# Side-chain replacements in a minibinder against a Eubacteriales phosphoesterase

The target is a phosphoesterase from Eubacteriales.

Target sequence: MRLLVLSDSHGKSERLEEIIRKETDALHIFFLGDLVRDIENLVFLFPDRTFHIVAGNCDYFAAEKSIDTVKLAGKKILFTHGHNFRVKYGSAEYLESFARQNGCDIALYGHTHIPDIDIRGGIFLVNPGSVGHSRSGPETYAVIDITGDKIIPKTIKI

Starting binder sequence: SKAEKELKKLMKKFKKDPKKVTKKEFARFLRLGVLVAKKNPKMGKEVIAVLKAVVKKNPEQKKRLKRYLKNNKKYIYRQASKFLFDAEKLVQ

Predicted starting complex, target first:
């Protein structure tokens, strides 16, 4: 099973569309907010994909949750923009604690505009970086392959 | 609202020629319909009527609607549960 993880597009809806078209094997698409309006038309444009969407800190009046979970391929996946977990202050400690308390195998977060892949206490913490405007180099997204019990995340440069 | 104005324009176009509805136009129509249906139930009913006319005469858009509802049911339910319920009846 392949997951596509996108975040922080900040108006670059055409980049989101291009990435989704390119990643033909990713039937599950996570969008971590900022801005939900950038992905909303794409949900209807790609009817064969399943979209998992949370609101970011700039997504005013969005109906989407700020934090959500889903179980895919036997893995519990937490996904959030991350602004509620202080991820910009240099540590994912609060996110890790929340993910562990909820029995999660994977925690997806954004907000920092900096890609990161870390493993803490058996939990995969994956930040795809920013599709719209990176703060650490090129714009990025992430792909996660789940094969049996193996979780294989990768950062992809746009 | 701008969303309601654009939706009315699309509904008028789709009523006139439901066979010429493109993939991108239909995607935009569905997104605006879900957005508007929560806050304006009267317009939500109008959207369902137009959707019925399109799927009756446009098999490709009927197939897309069916696949979309299958794969994104939770997303639509969160936005506009009544709209989801009415739309599912059109593709049974």
């Amino acid at each position: 099973m392949r997951l596509l993880v996108l975040s922080d597009s900040h108006g670059k809806s055409e980049r989101l569309e291009e990435i989704i078209r390119k990643e033909t094997d990713a039937l599950h698409i996570f969008f971590l907010g900022d801005l939900v309006r950038d992905i909303e038309n794409l949900v209807f444009l790609f009817p064969d994909r399943t979209f998992h969407i949370v609101a970011g800190n700039c997504d005013y009046f969005a109906a989407e949750k700020s934090i959500d979970t889903v179980k895919l391929a036997g893995k519990k996946i937490l996904f959030t923009h991350g602004h509620n977990f202080r991820v910009k202050y240099g540590s994912a400690e609060y996110l890790e604690s929340f993910a562990r308390q909820n029995g999660c195998d994977i925690a997806l977060y954004g907000h920092t505009h900096i890609p990161d892949i870390d493993i803490r206490g058996g939990i995969f913490l994956v930040n795809p970086g920013s599709v719209g405007h990176s703060r650490s180099g090129p714009e990025t997204y992430a792909v996660i392959d789940i094969t049996g019990d193996k979780i294989i995340p990768k950062t992809i440069k746009i | 609202s701008k969303a309601e104005k654009e939706l009315k324009k699309l509904m008028k176009k789709f009523k006139k020629d439901p066979k010429k509805v493109t993939k991108k136009e239909f995607a935009r129509f569905l997104r605006l319909g879900v957005l508007v249906a929560k806050k304006n139930p009267k317009m939500g009913k109008e959207v369902i009527a137009v959707l019925k006319a399109v799927v009756k005469k446009n098999p490709e858009q009927k197939k897309r609607l069916k696949r979309y509802l299958k794969n994104n049911k939770k997303y639509i339910y969160r936005q506009a549960s009544k709209f989801l319920f009415d739309a599912e009846k059109l593709v049974q």

All structures and changes in binding described here are computed predictions, not measurements.

## Candidate 1: R64M

With the starting design as the parent, R64M lowers predicted affinity for the target. In the parent, R64 of the binder's fourth helix rests against target P47. Methionine keeps a long, flexible side chain but removes the positive charge. The candidate cannot be placed reliably on the target, so the contacts of M64 are unknown and the cause of the loss is uncertain. The parent is retained.

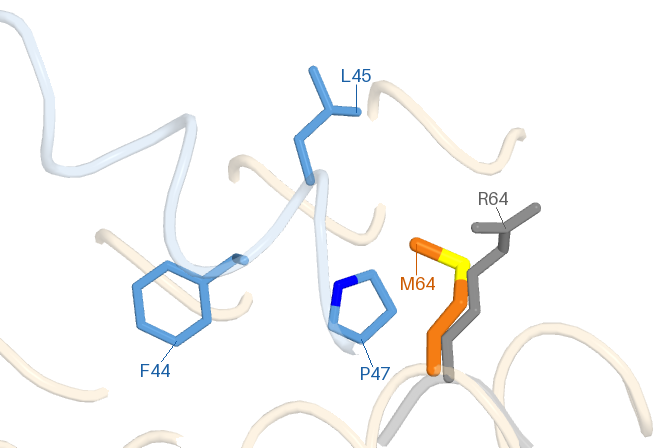
R64M is overlaid on the parent's pose near target F44, L45 and P47, with the old side chain in gray, the new one in orange and target residues in blue. Each close-up shows one of several predicted models, with close polar atoms joined by dashes; only those that persist from model to model count as bonds in the text.

## Candidate 2: A27V

When A27V is introduced into the parent, modelled binding declines sharply. Binder A27, in helix 2, sits against the hydrophobic target residues F44 and L45, whereas the valine candidate has no well-defined bound arrangement. A plausible inference is that this spot accommodates a methyl group but not a branched side chain, which is also less suited to a helix. Alanine stays.

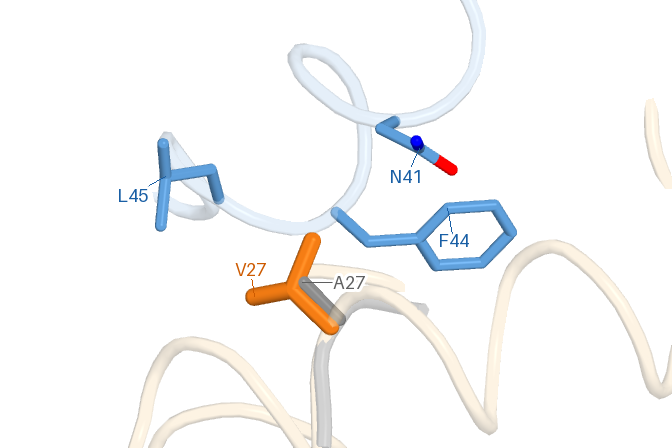
A27V is superimposed on the parent's pose beside target N41, F44 and L45.

## Candidate 3: R31L+D86A

There is reason to expect that R31L+D86A makes binding stronger. Binder R31, in helix 2, lies against target E40, N41 and F44 and forms a salt bridge with E40. Leucine gives up the bridge but touches the same residues, and its nonpolar side chain may suit the ring of F44. Binder position 86, in helix 5, has no persistent target contact as either aspartate or alanine. Because the replacements arrive together, the gain cannot be assigned to either. Both pass into the new parent.

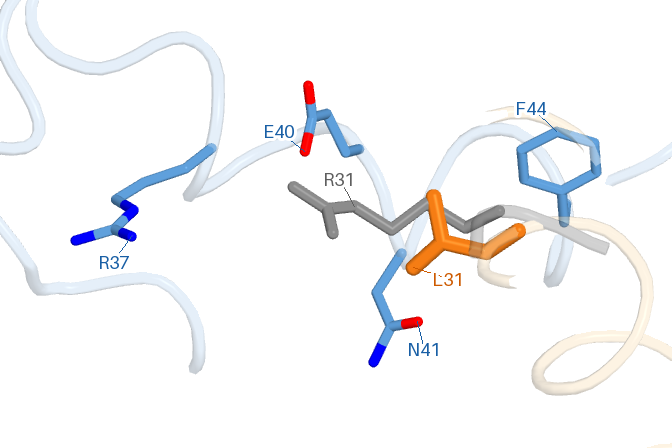
R31L is shown with target R37, E40, N41 and F44.

## Candidate 4: R67Y

For binding to the target, R67Y is predicted to be harmful. Binder R67, in helix 4, forms a salt bridge with target D48, while tyrosine leans on the neighboring P47 instead. This comparison does not separate the loss of the charge pair from the cost of placing a bulky ring beside the target loop. The replacement is dropped.

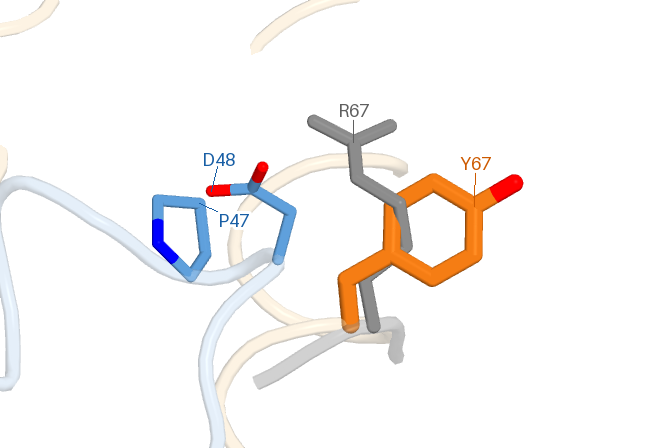
R67Y appears beside target P47 and D48.

## Candidate 5: R64M

With the parent that carries R31L+D86A as the baseline, R64M leaves predicted affinity about level. Methionine contacts target P47 as arginine does, suggesting that its nonpolar chain can stand in for the arginine stem here. The same replacement is unfavorable in the starting design, so its effect appears to depend on the rest of the binder. The parent keeps R64.

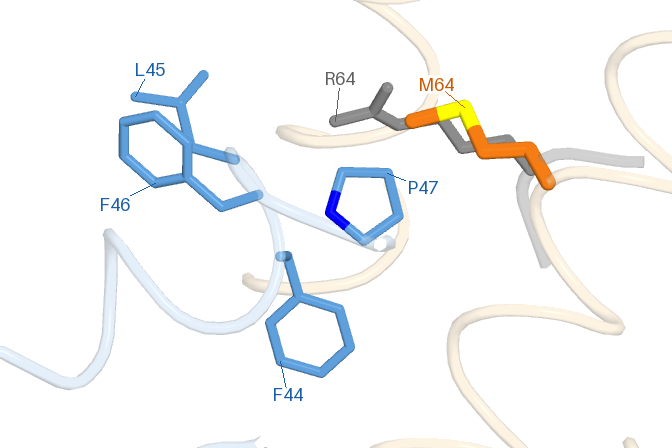
R64M is shown near target F44, L45, F46 and P47.

## Candidate 6: N71D

When N71D enters the parent, computed binding falls steeply. Binder N71, in helix 4, hydrogen-bonds to the backbone of target P47 and also makes a backbone hydrogen bond with target T50. Aspartate has nearly the same shape, but its side chain cannot donate a hydrogen bond and brings negative charge near target D48. No dependable bound structure emerges, so loss of the amide's bonding is a likely explanation rather than an observed one. N71 is retained.

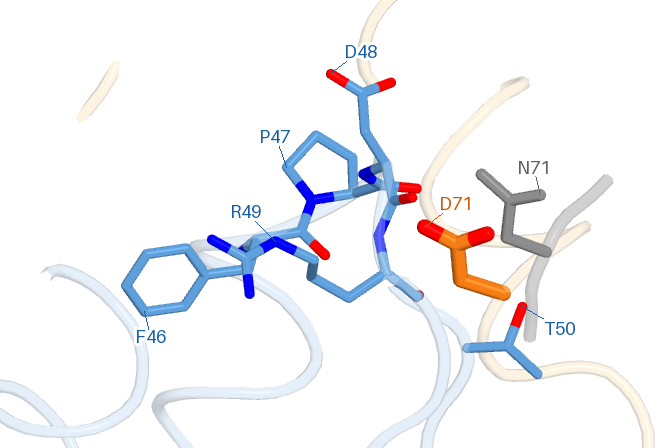
N71D is overlaid on the parent's pose alongside target F46, P47, D48, R49 and T50.

## Candidate 7: L31H

L31H is expected to strengthen binding. Histidine preserves the packing that binder L31 makes with target E40, N41 and F44, and adds hydrogen bonds to E40 and N41. Its compact ring seems suited to a patch where polar side chains adjoin an aromatic one, since it can both pack and hydrogen-bond. Elsewhere, binder K23 comes close to the similarly charged target R21, a potential repulsion that does not cancel the gain. This candidate becomes the parent.

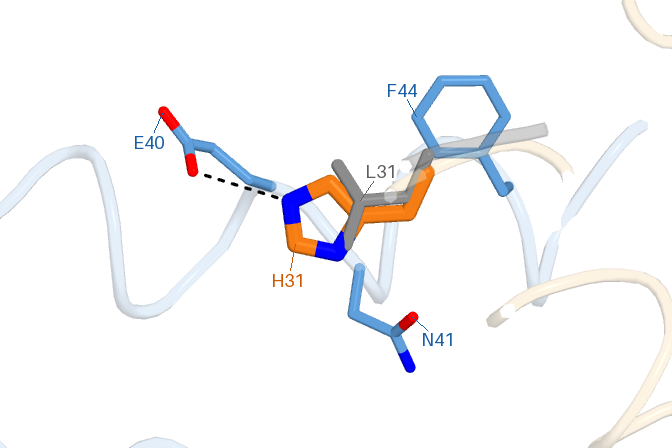
L31H is shown against target E40, N41 and F44.

## Candidate 8: N71G

For predicted binding, N71G is severely harmful. Glycine removes the side chain of binder N71, the residue that hydrogen-bonds with target P47 and T50, and the candidate has no trustworthy placement on the target. Glycine may also loosen helix 4. Because aspartate and glycine are both so costly, the simplest inference is that the asparagine amide itself matters. The parent is unchanged.

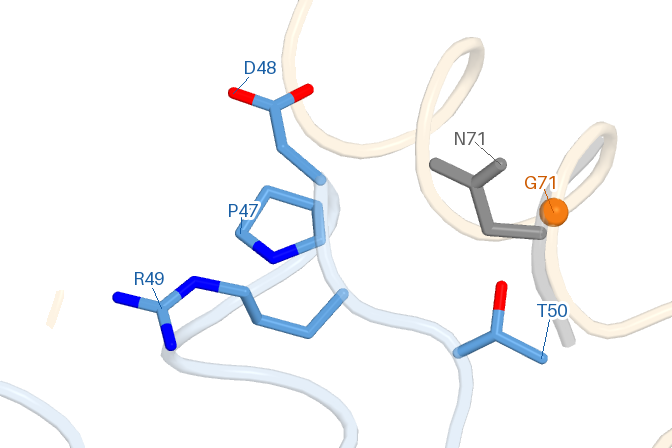
N71G is shown with target P47, D48, R49 and T50.

## Candidate 9: K24V

Relative to the parent, K24V keeps computed affinity near baseline. Binder position 24, in helix 2, only grazes target L45 as either lysine or valine. Elsewhere, binder Y68 gains a hydrogen bond to the backbone of target F44 and loses contact with target V43, while binder I76 comes to rest on F44. These shifts bring no clear net benefit, and K24V is not carried forward.

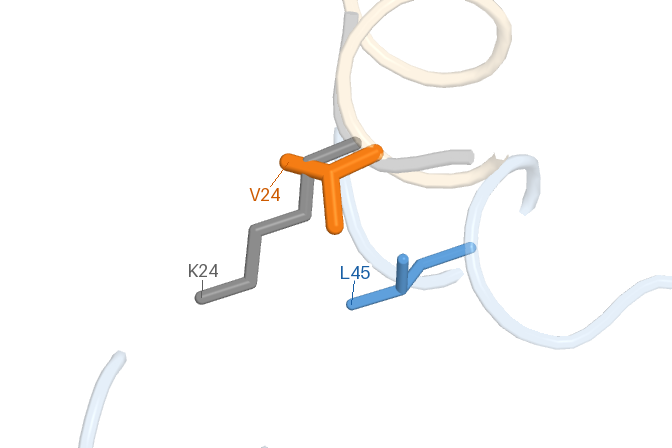
K24V appears next to target L45.

## Candidate 10: R64K

When R64K is introduced, predicted binding declines. Binder R64 lies against target P47, but the shorter lysine scarcely reaches it. Positive charge alone is therefore not enough. Reduced packing may contribute, consistent with methionine being tolerated when it keeps the P47 contact, although the loss with methionine in the starting design remains unexplained. Arginine stays.

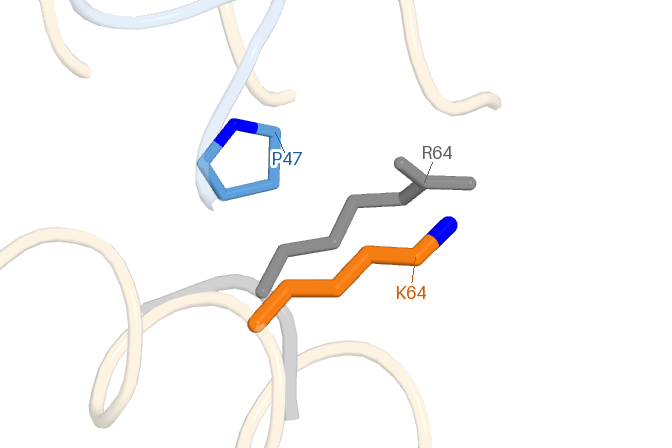
R64K is shown beside target P47.

## Candidate 11: R67Y

There is reason to expect that R67Y also weakens binding in the parent that carries H31. Here binder R67 both touches target P47 and pairs with target D48, and tyrosine keeps only the P47 contact. In addition, binder Y68 loses its packing against P47, and binder R78 its packing against target K65. The ring may thus disturb how helix 4 sits on the target, beyond any effect of the missing charge. The candidate is set aside.

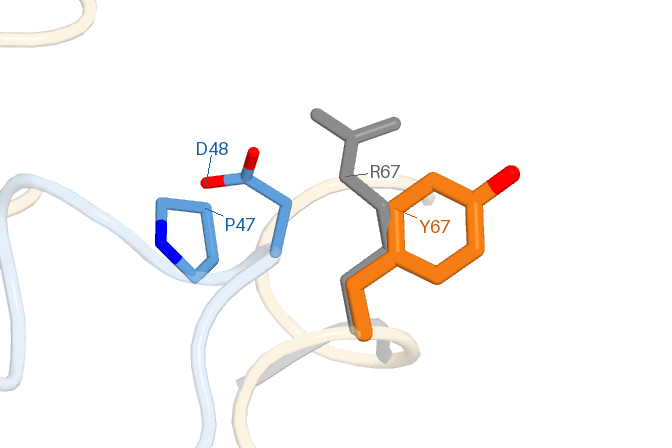
R67Y is drawn with target P47 and D48.

## Candidate 12: Y68L

For modelled binding, Y68L is highly beneficial. Binder Y68, in helix 4, lies on the hydrophobic patch formed by target V43, F44 and P47. Leucine touches the same residues, so the contact partners alone do not explain the large gain. A smaller, wholly nonpolar side chain may fit the patch more closely, with no hydroxyl to accommodate. Y68L is adopted into the parent.

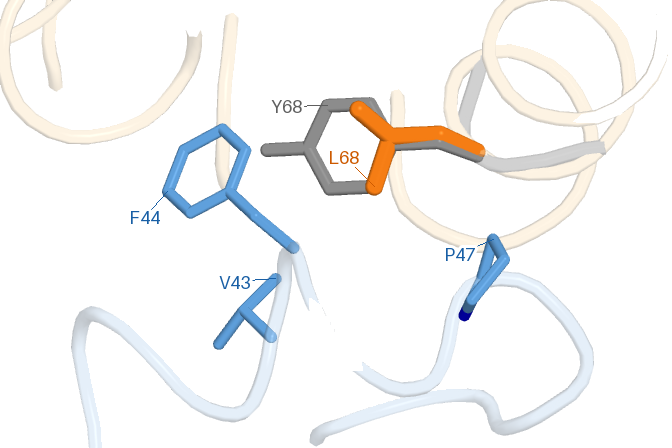
Y68L is shown against target V43, F44 and P47.

## Candidate 13: K24R

Against the new parent, K24R leaves predicted affinity essentially at baseline. Binder K24 only brushes target L45, whereas arginine forms a salt bridge with target E17 and also approaches the positive target R21. The attraction and repulsion may offset each other, or this peripheral position may simply matter little, as the valine result suggests. The parent keeps K24.

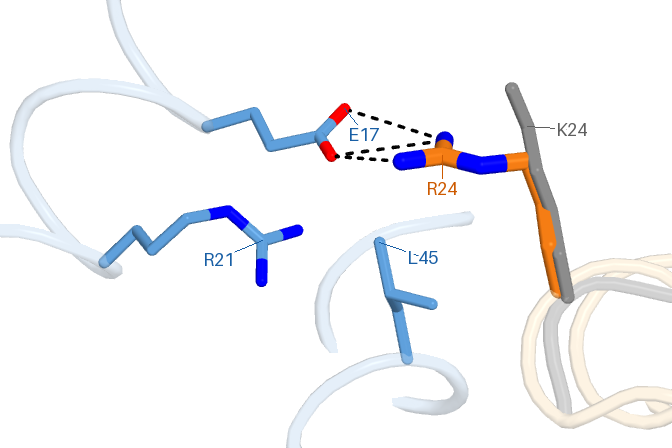
K24R is shown among target E17, R21 and L45.

## Candidate 14: R67A

When R67A is introduced into the parent, computed binding holds steady. Alanine at binder position 67 still touches target P47 but cannot form the salt bridge with target D48. That bridge appears dispensable, at least in this parent. The losses with tyrosine may therefore reflect bulk or shape more than lost charge, although they arise in earlier parents. R67A is not adopted.

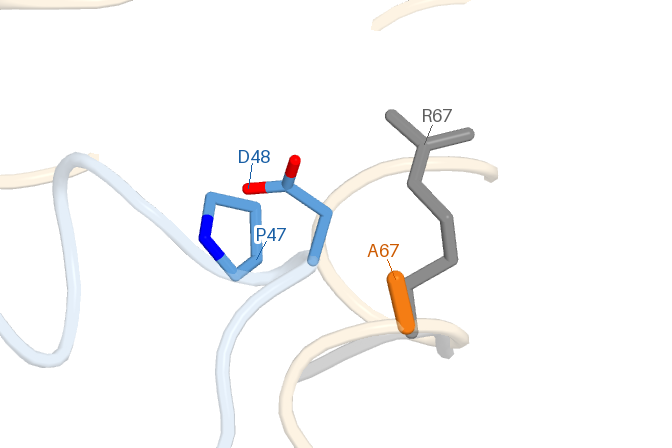
R67A appears beside target P47 and D48.

## Candidate 15: F85K

F85K is expected to make binding neither stronger nor weaker. Binder position 85 lies in helix 5, and neither phenylalanine nor lysine maintains contact with the target. This probably explains why exchanging an aromatic ring for a charged chain has so little effect. F85 remains.

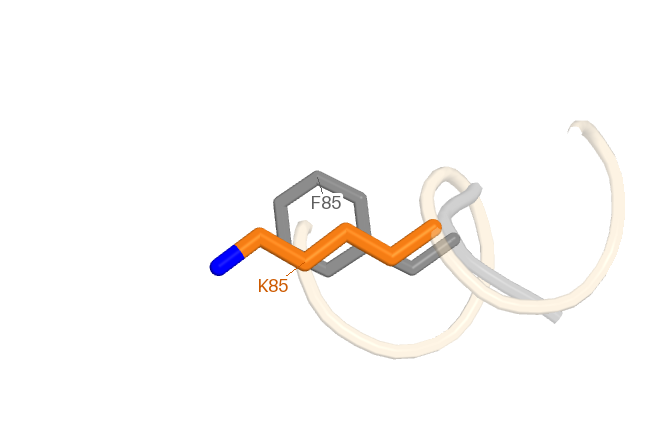
F85K is shown with no target residue close enough to draw.

## Candidate 16: Y77A

For predicted binding, Y77A is inconsequential. Although binder Y77 belongs to helix 4, which supplies much of the interface, it makes no lasting target contact, and neither does alanine. The direction a side chain faces seems to matter more than the helix it belongs to. The parent is retained.

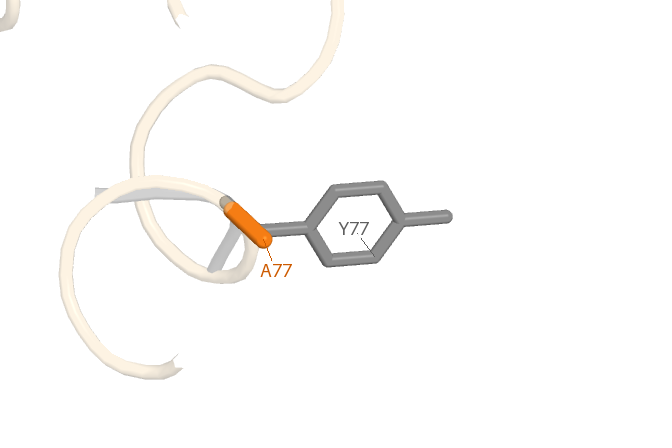
Y77A is shown without target residues, as none lies nearby.

## Candidate 17: M11I+K23P

With the parent as the baseline, M11I+K23P keeps modelled affinity about the same. Binder position 11, in helix 1, has no stable target contact before or after. In helix 2, proline removes the positive charge that binder K23 holds near target R21 and makes no regular contact of its own. Relief of that repulsion brings no evident gain in this pair, though the separate effects are unknown. Neither replacement is kept.

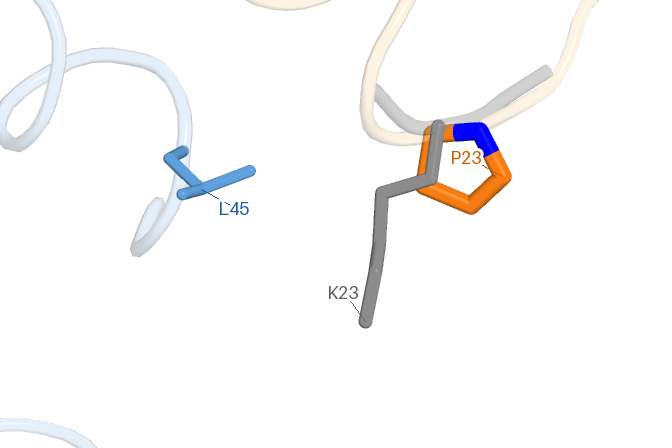
K23P is shown near target L45.

## Candidate 18: M43A

When M43A is introduced, predicted binding is essentially unchanged. Binder M43 lies in helix 3, and neither it nor alanine engages the target consistently, so shortening the side chain appears to take nothing from the interface. The parent stands.

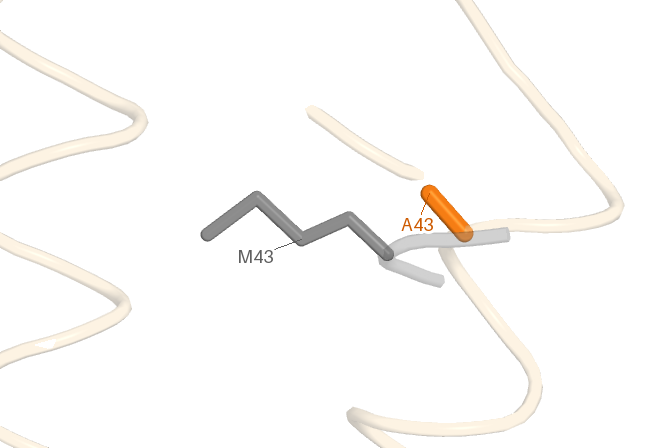
M43A is shown with no target residue within drawing range.

## The design carrying R31H+Y68L+D86A

The best design overall is candidate 12, which is predicted to bind far better than the starting design and has a confidently modelled interface.

Final binder sequence: SKAEKELKKLMKKFKKDPKKVTKKEFARFLHLGVLVAKKNPKMGKEVIAVLKAVVKKNPEQKKRLKRLLKNNKKYIYRQASKFLFAAEKLVQ

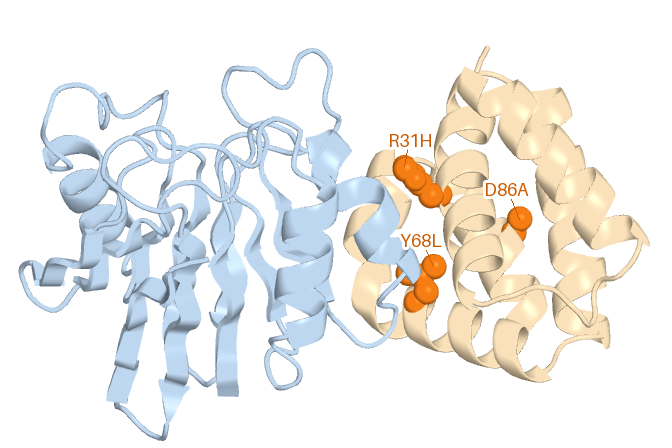
The whole final complex is shown with the target in pale blue, the binder in pale orange and the side chains changed by R31H+Y68L+D86A as orange spheres.

## What the target favors in a binder

The predictions favor compact side chains from binder helices 2 and 4 covering target V43, F44, L45 and P47. Leucine is strongly preferred to tyrosine at binder position 68, and alanine to valine at position 27. At position 31, histidine does best of the residues tried, combining packing against target E40, N41 and F44 with a hydrogen bond to N41; its bond to E40 is not seen in the final model. Binder L30 and V34 also cover target F44 but are not varied.

Along the adjoining target loop, the predictions favor asparagine at binder position 71 for its hydrogen bonds with target P47 and T50, and arginine at position 64 to reach P47. Position 67 accepts arginine or alanine. Other binder residues extend the modelled interface, though their importance is untested: N72 bonds to the backbone of target R49 and F51, Y75 lies on target V43, F44 and I53, K74 and R78 pair with target D68, and Q79 bonds to target E64.

The predictions disfavor valine at binder position 27, tyrosine at 67 or 68, aspartate or glycine at 71, and lysine at 64, where methionine is at best neutral. The replacements tried at positions 11, 23, 24, 43, 77 and 85 offer little. Overall, side-chain fit around target F44 and P47 and well-placed hydrogen bonds appear to matter more for predicted affinity than the salt bridges added or removed here.